A minibinder for a cyanobacterial universal stress protein

The binder covers a largely hydrophobic strand of the target, a universal stress protein from unclassified Cyanobacteriota, along with neighboring helices and loops.

Target sequence: MAGLLQKQTVLLPIDGSDCARLAVKWAVTTLPMDSTEFILLYVIVSNEGVRKDSAEYVNIARQTLLHTEQHVRELGATVKKSIHKIGSAVSTICMVADEEQVDLVVLGSHGRSGVAKMVMGSVSEGVLEKCQRPIVVYKTLQGRVDPNEA

Starting binder, 90 residues: RRRRDDDDERTVLFRFKFRRDDGDPFYLYFKFPIRRDDDEDEEELIRQARKKAEEFLRLLRRSRDDDNAHELVEFEVEDDDGVFRRWLAR

A model of the two together, with the target as the first chain:
Amino acid sequence: MAGLLQKQTVLLPIDGSDCARLAVKWAVTTLPMDSTEFILLYVIVSNEGVRKDSAEYVNIARQTLLHTEQHVRELGATVKKSIHKIGSAVSTICMVADEEQVDLVVLGSHGRSGVAKMVMGSVSEGVLEKCQRPIVVYKTLQGRVDPNEA
Amino acid sequence: RRRRDDDDERTVLFRFKFRRDDGDPFYLYFKFPIRRDDDEDEEELIRQARKKAEEFLRLLRRSRDDDNAHELVEFEVEDDDGVFRRWLAR
Repeated sequence: MAGLLQKQTVLLPIDGSDCARLAVKWAVTTLPMDSTEFILLYVIVSNEGVRKDSAEYVNIARQTLLHTEQHVRELGATVKKSIHKIGSAVSTICMVADEEQVDLVVLGSHGRSGVAKMVMGSVSEGVLEKCQRPIVVYKTLQGRVDPNEA
Repeated sequence: RRRRDDDDERTVLFRFKFRRDDGDPFYLYFKFPIRRDDDEDEEELIRQARKKAEEFLRLLRRSRDDDNAHELVEFEVEDDDGVFRRWLAR
């Protein structure tokens, strides 16, 4: 009985990669549009050796979120909110999933250029290990990821 | 022994593989706490796994045409002791 009348809240972490875009498209076109709302999360990863101006990285995050919001809405789905945060990918995804009490996290597996990597990426493994919410991992098996819709 | 092992309950990781037609598969991972009873736990695990898979399939069917319905391909239960092999709807 619980959940029959409620919208499901789904977390979509994005990073501008083709794998993330395909996972977003899968989630939006597969989950029921009239009973699902999405939270988009862009994590600005802070563990690189040389750090550029953080305003530049925030602007990239905002533009990526805006473009993704537009595509999600064009497909007919609801974006509940868009969030960017600076931090490690695994910890931030898990923290937001808990704070927003999401019903599902959808992740793409990372592909490598020229080679389809079938193993789970380190972010997906870490999220599976740390996060207590249900998780879908979407893997593309059709060779190269199609980058259209960037 | 410090405490009673309050871990008479353990977390079991279920992995469900779903697909439709020639679409890419996707995996649902779901963690479930379960009470420890050796032989009864296996049958209860299977029953809970099937229930969860049916709930998720019902969610997916609310959004799509029937002629491209998703189906459960297989599921596995993973824990510290290893992976139980497959039970399927087929």

The binder's second strand pairs with target I135 and V137, while its first helix lies near target P32. All structures and changes in binding here are computed, not measured. Edits are always in the binder, and each trial is compared with the reference, the best design so far.

1. What does D24R+L28Y+K31Y+L59N do, given that D24 hydrogen-bonds to target Y138 and T140, L28 meets V136, K31 bonds to the backbone of L128, E129 and C131, and L59 meets P32? It comes out far behind in the prediction. No reliable complex emerges, perhaps partly because tyrosine cannot replace lysine's hydrogen bonds.

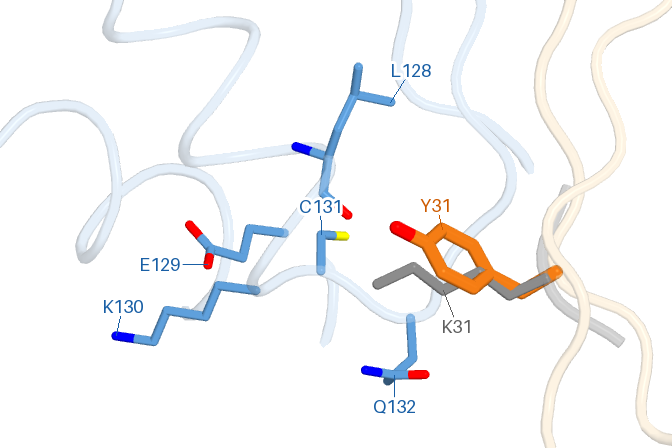
K31Y is overlaid on the earlier pose near target L128 to Q132, with the old side chain gray, the new orange and the target's residues blue. Throughout, dashed lines are the polar contacts of just the one model drawn; only those that persist from model to model count as bonds in the text.

2. How does F26W+Y29W+L60M fare, where F26 contacts target W26, V136 and Y138, Y29 contacts M120, L128 and V137, and L60 grazes T30 and L31? The calculation disfavors it. Methionine settles against T30 and L31, but position 26 loses Y138 and binder L59 and S63 lose P32, suggesting that the added bulk disturbs the fit.

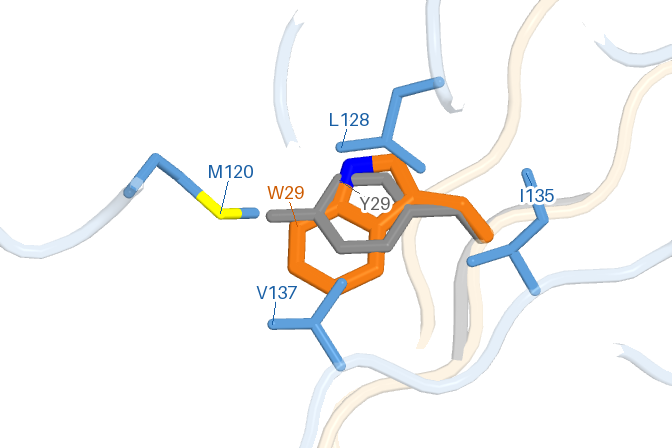
Y29W is shown with target M120, L128, I135 and V137.

3. What about P25E+K51R+L59M, where P25 rests on target L141, K51 has no lasting contact and L59 meets P32? This is a better predicted binder and becomes the reference. E25 gains a backbone hydrogen bond with target K139, and M59 reaches both L31 and P32. Replacing proline, which lacks an amide hydrogen, plausibly extends the strand pairing, though no edit is isolated.

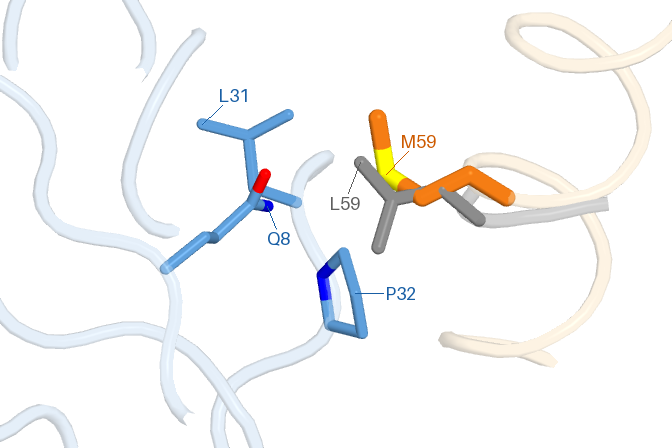
L59M is shown with target Q8, L31 and P32.

4. With E25 paired to target K139, L28 now only brushing the target strand and N68 making no contact, what does E25D+L28S+N68I do? It is expected to hurt greatly. No dependable pose is found; aspartate and serine both favor strands less than the residues they replace, which may contribute.

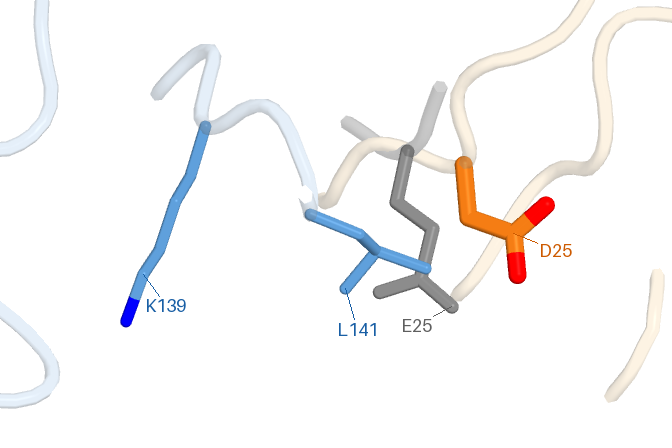
E25D is shown with target K139 and L141.

5. R20 and L60 graze target T30, and E25 pairs with K139, so how does R20N+E25M+L60V compare? It falls far behind in the prediction. V60 contacts T30, but M25 loses the backbone bond to K139, which may be the greater cost.

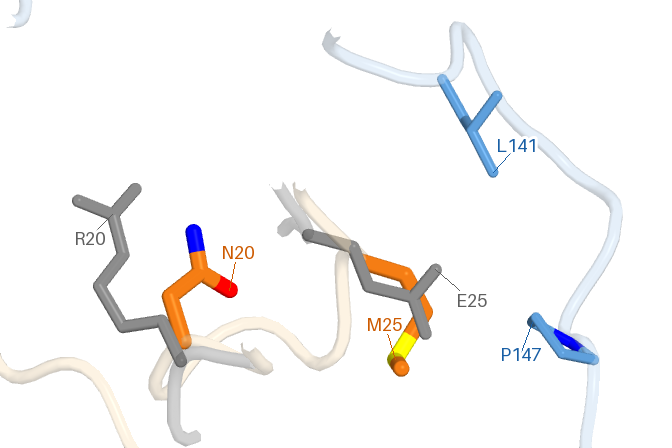
E25M and R20N are shown with target L141 and P147, the old binder overlaid on the new pose.

6. What follows from D24Y+Y29W+F30M, where D24 bonds to target Y138, Y29 pairs with I135 and F30 covers P134? The calculation strongly disfavors it. The binder slides: W29 pairs with target V137, binder Y27 with K139, and binder K31 loses E129. The altered strand register probably fits less well.

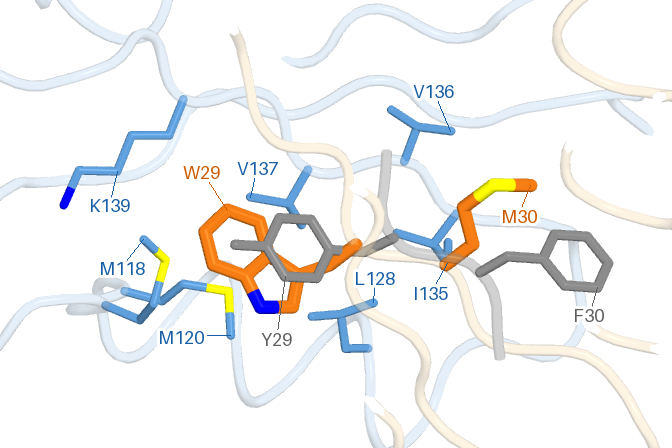
Y29W and F30M appear near target M120, L128 and I135 to V137, the old binder overlaid on the new pose.

7. How does D24P+Y27N+L28F+Y29P fare, where D24 bonds to target Y138, Y27 pairs with V137, L28 brushes V136 and Y29 pairs with I135? It is a far poorer predicted binder. No credible complex forms, likely in part because proline cannot donate a backbone hydrogen bond at position 29.

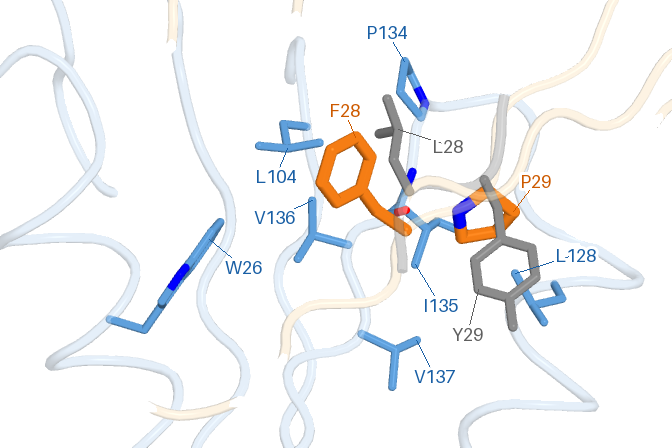
Y29P and L28F are overlaid on the earlier pose near target L128 and P134 to V137.

8. What does D24W+F26Y+Y27I+L60T do, where D24 and F26 meet target Y138, Y27 pairs with V137 and L60 grazes T30? It is predicted to be harmless, about level with the reference, which stays. W24 spreads over target K25, W26 and Y138, Y26 keeps phenylalanine's contacts, and I27 keeps the pairing. Binder M59 loses L31 and P32, so gains and losses may cancel.

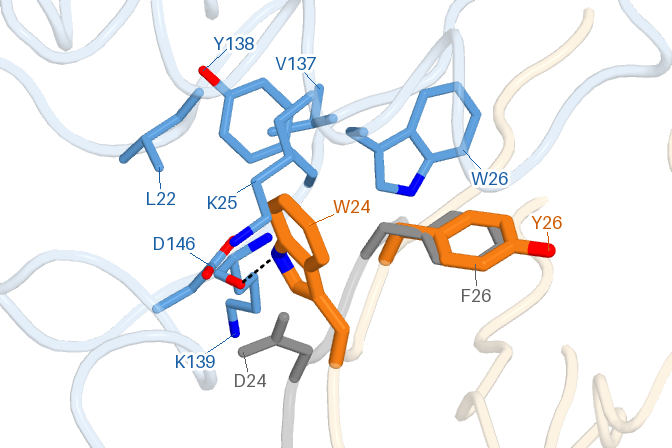
D24W and F26Y are shown near target K25, W26, Y138 and D146.

9. What about F26W+F56V+M59W+L60T, where F26 contacts target W26, V136 and Y138, F56 brushes V136, M59 covers L31 and P32, and L60 grazes T30? It is expected to hurt badly. Position 26 keeps its partners, but V56 loses touch and W59 trades L31 for Q8. The helix may sit less well.

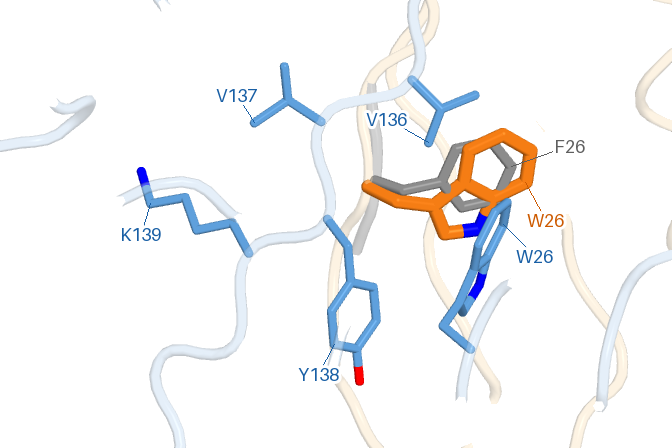
F26W is shown with target W26 and V136 to K139.

10. How does F26Y+Y29D+M59F+A69R compare, where F26 meets target W26, Y29 covers L128 and V137, M59 covers L31 and P32, and A69 has no contact? The prediction puts it far behind. Y26 and F59 keep the old contacts, while D29 loses V137. A charge beside hydrophobic L128 may be costly in this pose.

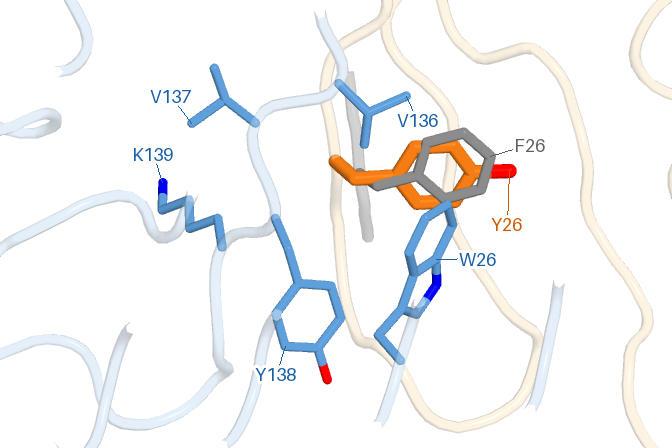
F26Y is shown with target W26 and V136 to K139.

11. What does F26E+L28Q+F30W+R64K do, where F26 and L28 lie by target V136, F30 covers P134 and R64 has no lasting contact? It is predicted to be very harmful. The binder finds no trustworthy placement, plausibly because polar side chains now face a hydrophobic surface.

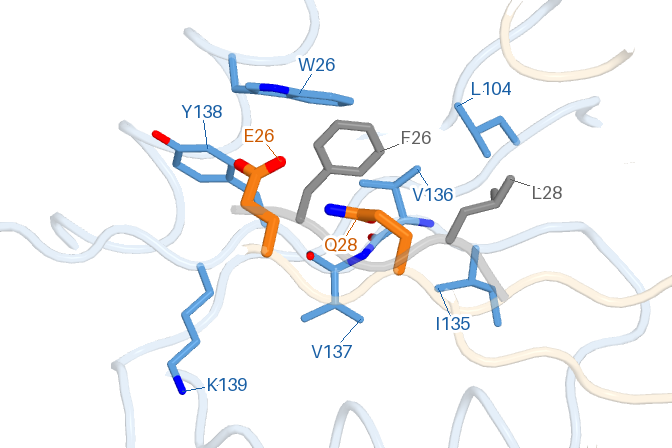
F26E and L28Q are overlaid on the earlier pose near target W26, L104 and V136.

12. E25, Y27 and Y29 pair with the target strand, and K31 bonds to the backbone around target E129, so what of E25D+Y27F+Y29W+K31M? The calculation heavily disfavors it, yielding no reliable pose. Methionine lacks lysine's amino group, one possible cause among several.

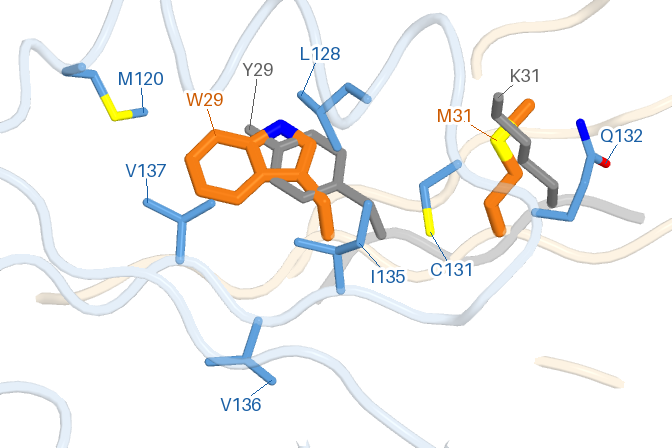
Y29W and K31M are overlaid on the earlier pose near target M120, L128 and C131.

13. How does R20F+R62L+N68K fare, where R20 grazes target T30, R62 grazes P32 and S35, and N68 has no contact? It is a much poorer predicted binder. F20 and L62 both reach target W26, while binder M59 loses L31. These contacts do not explain so large a drop.

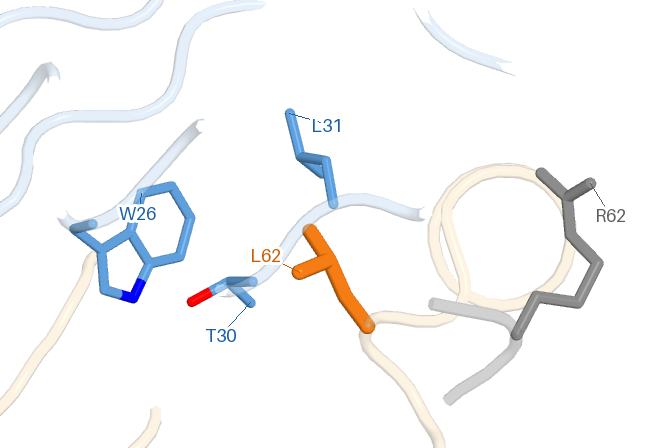
R62L is shown with target W26, T30 and L31, the old binder overlaid on the new pose.

14. What follows from L28I+Y29F+F30R+L60F, where L28 brushes target V136, Y29 covers L128 and V137, F30 covers P134 and L60 grazes T30? It comes out well behind in the prediction, a large loss. F29 and R30 keep their partners, but F60 reaches target W26, the binder moves, and its F26 loses V136 and Y138. Bulk at position 60 may force that move.

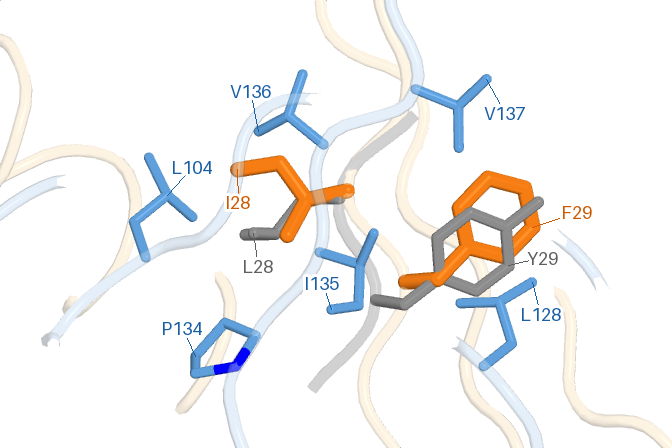
Y29F and L28I are shown with target L104, L128 and P134 to V137.

15. What about F26L+L28D+R62K+S63D, where F26 and L28 lie by target V136, R62 grazes P32 and S63 bonds to the T30 backbone? It is expected to hurt severely. No convincing complex remains, and aspartate facing target L104 and V136 is a likely contributor.

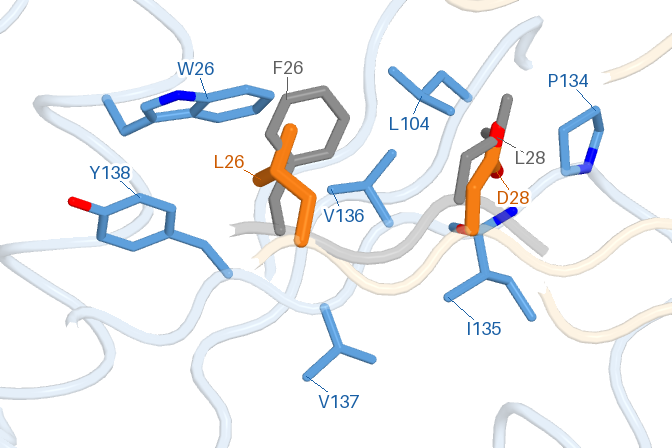
F26L and L28D are overlaid on the earlier pose near target W26, L104 and V136.

16. How does L28F+Y29L+R62Q+R64L compare, where L28 brushes target V136, Y29 covers L128 and V137, R62 grazes P32 and R64 has no contact? It is strongly disfavored by the calculation. The pose is again unreliable; a ring at position 28 may not fit.

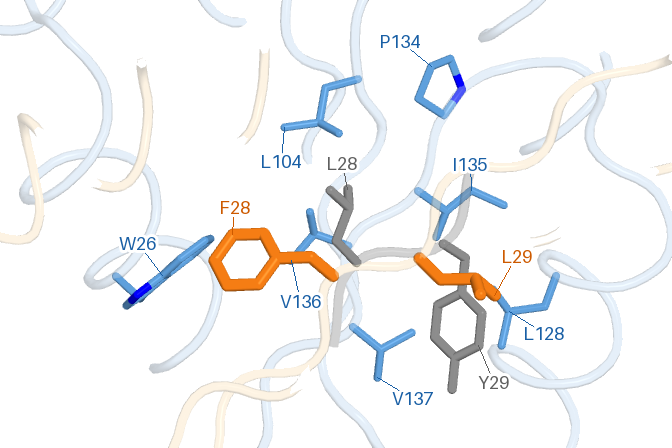
Y29L and L28F are overlaid on the earlier pose near target L104, L128 and P134 to V137.

17. What does Y29F+F30Y+S63G+A69R do, where Y29 covers target L128 and V137, F30 covers P134, S63 bonds to T30 and A69 has no contact? It comes out ahead in the prediction and becomes the reference. F29 adds target M120, Y30 keeps P134, and G63 gives up the T30 bond. Phenylalanine may suit this hydrophobic patch, though Y29F also appears in trial 14 and cannot take sole credit.

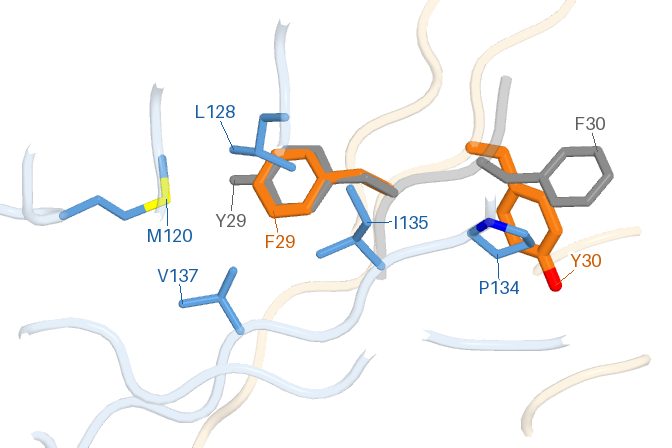
Y29F and F30Y are shown with target M120, L128, P134, I135 and V137.

18. What about F26Y+F29D+M59Y+H70P, where F26 and H70 lie by target W26, F29 covers M120, L128 and V137, and M59 covers L31 and P32? The calculation finds little difference, and the reference stays. The binder slides, pairing D29 with target V137 and Y27 with K139, while Y59 adds M1, Q8 and T36. These gains may offset the lost ring, with aspartate now clear of L128.

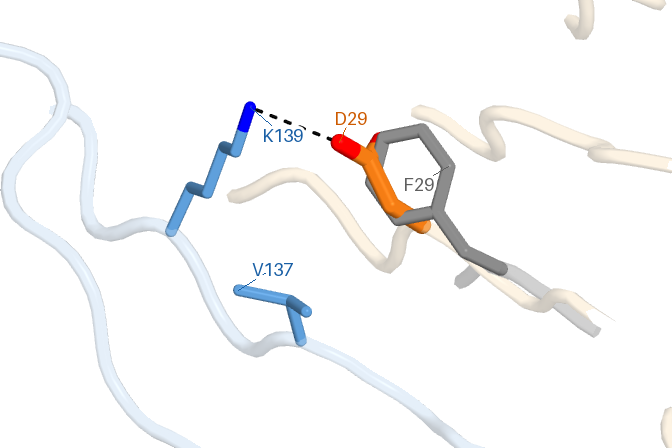
F29D is shown with target V137 and K139, the old binder overlaid on the new pose.

The best design comes from trial 17. It carries P25E+Y29F+F30Y+K51R+L59M+S63G+A69R and is a better predicted binder than the start, with a confidently modelled interface.

Final binder: RRRRDDDDERTVLFRFKFRRDDGDEFYLFYKFPIRRDDDEDEEELIRQARRKAEEFLRMLRRGRDDDNRHELVEFEVEDDDGVFRRWLAR

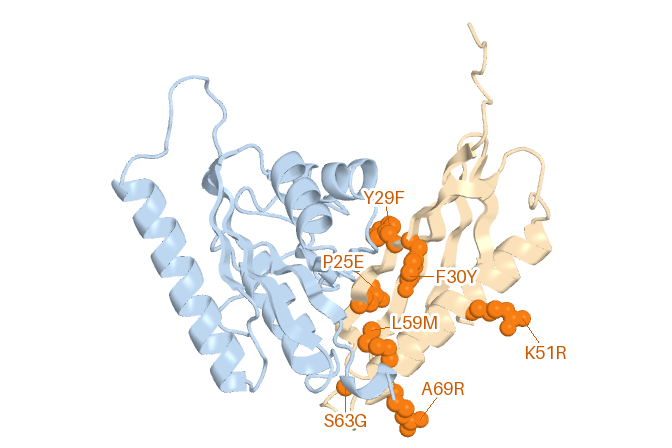
The final complex shows the target in pale blue, the binder in pale orange and the changed side chains as orange spheres.

The predictions favor a binder strand whose positions 25, 27 and 29 pair with the backbone of target K139, V137 and I135. They favor glutamate at 25 and aromatic rings at 26 (against target W26, V136 and Y138), 29 (against M120, L128 and V137) and 30 (against P134). Lysine at 31 supplies hydrogen bonds to target backbone at L128, E129 and C131. On the helix, M59 covers target L31 and P32, and R62 forms a salt bridge with D34. Positions 24 and 27 appear more tolerant.

The calculations argue against proline in the pairing stretch, tryptophan at 29, and replacing L28 or K31. Since edits always come in groups, these preferences remain inferences.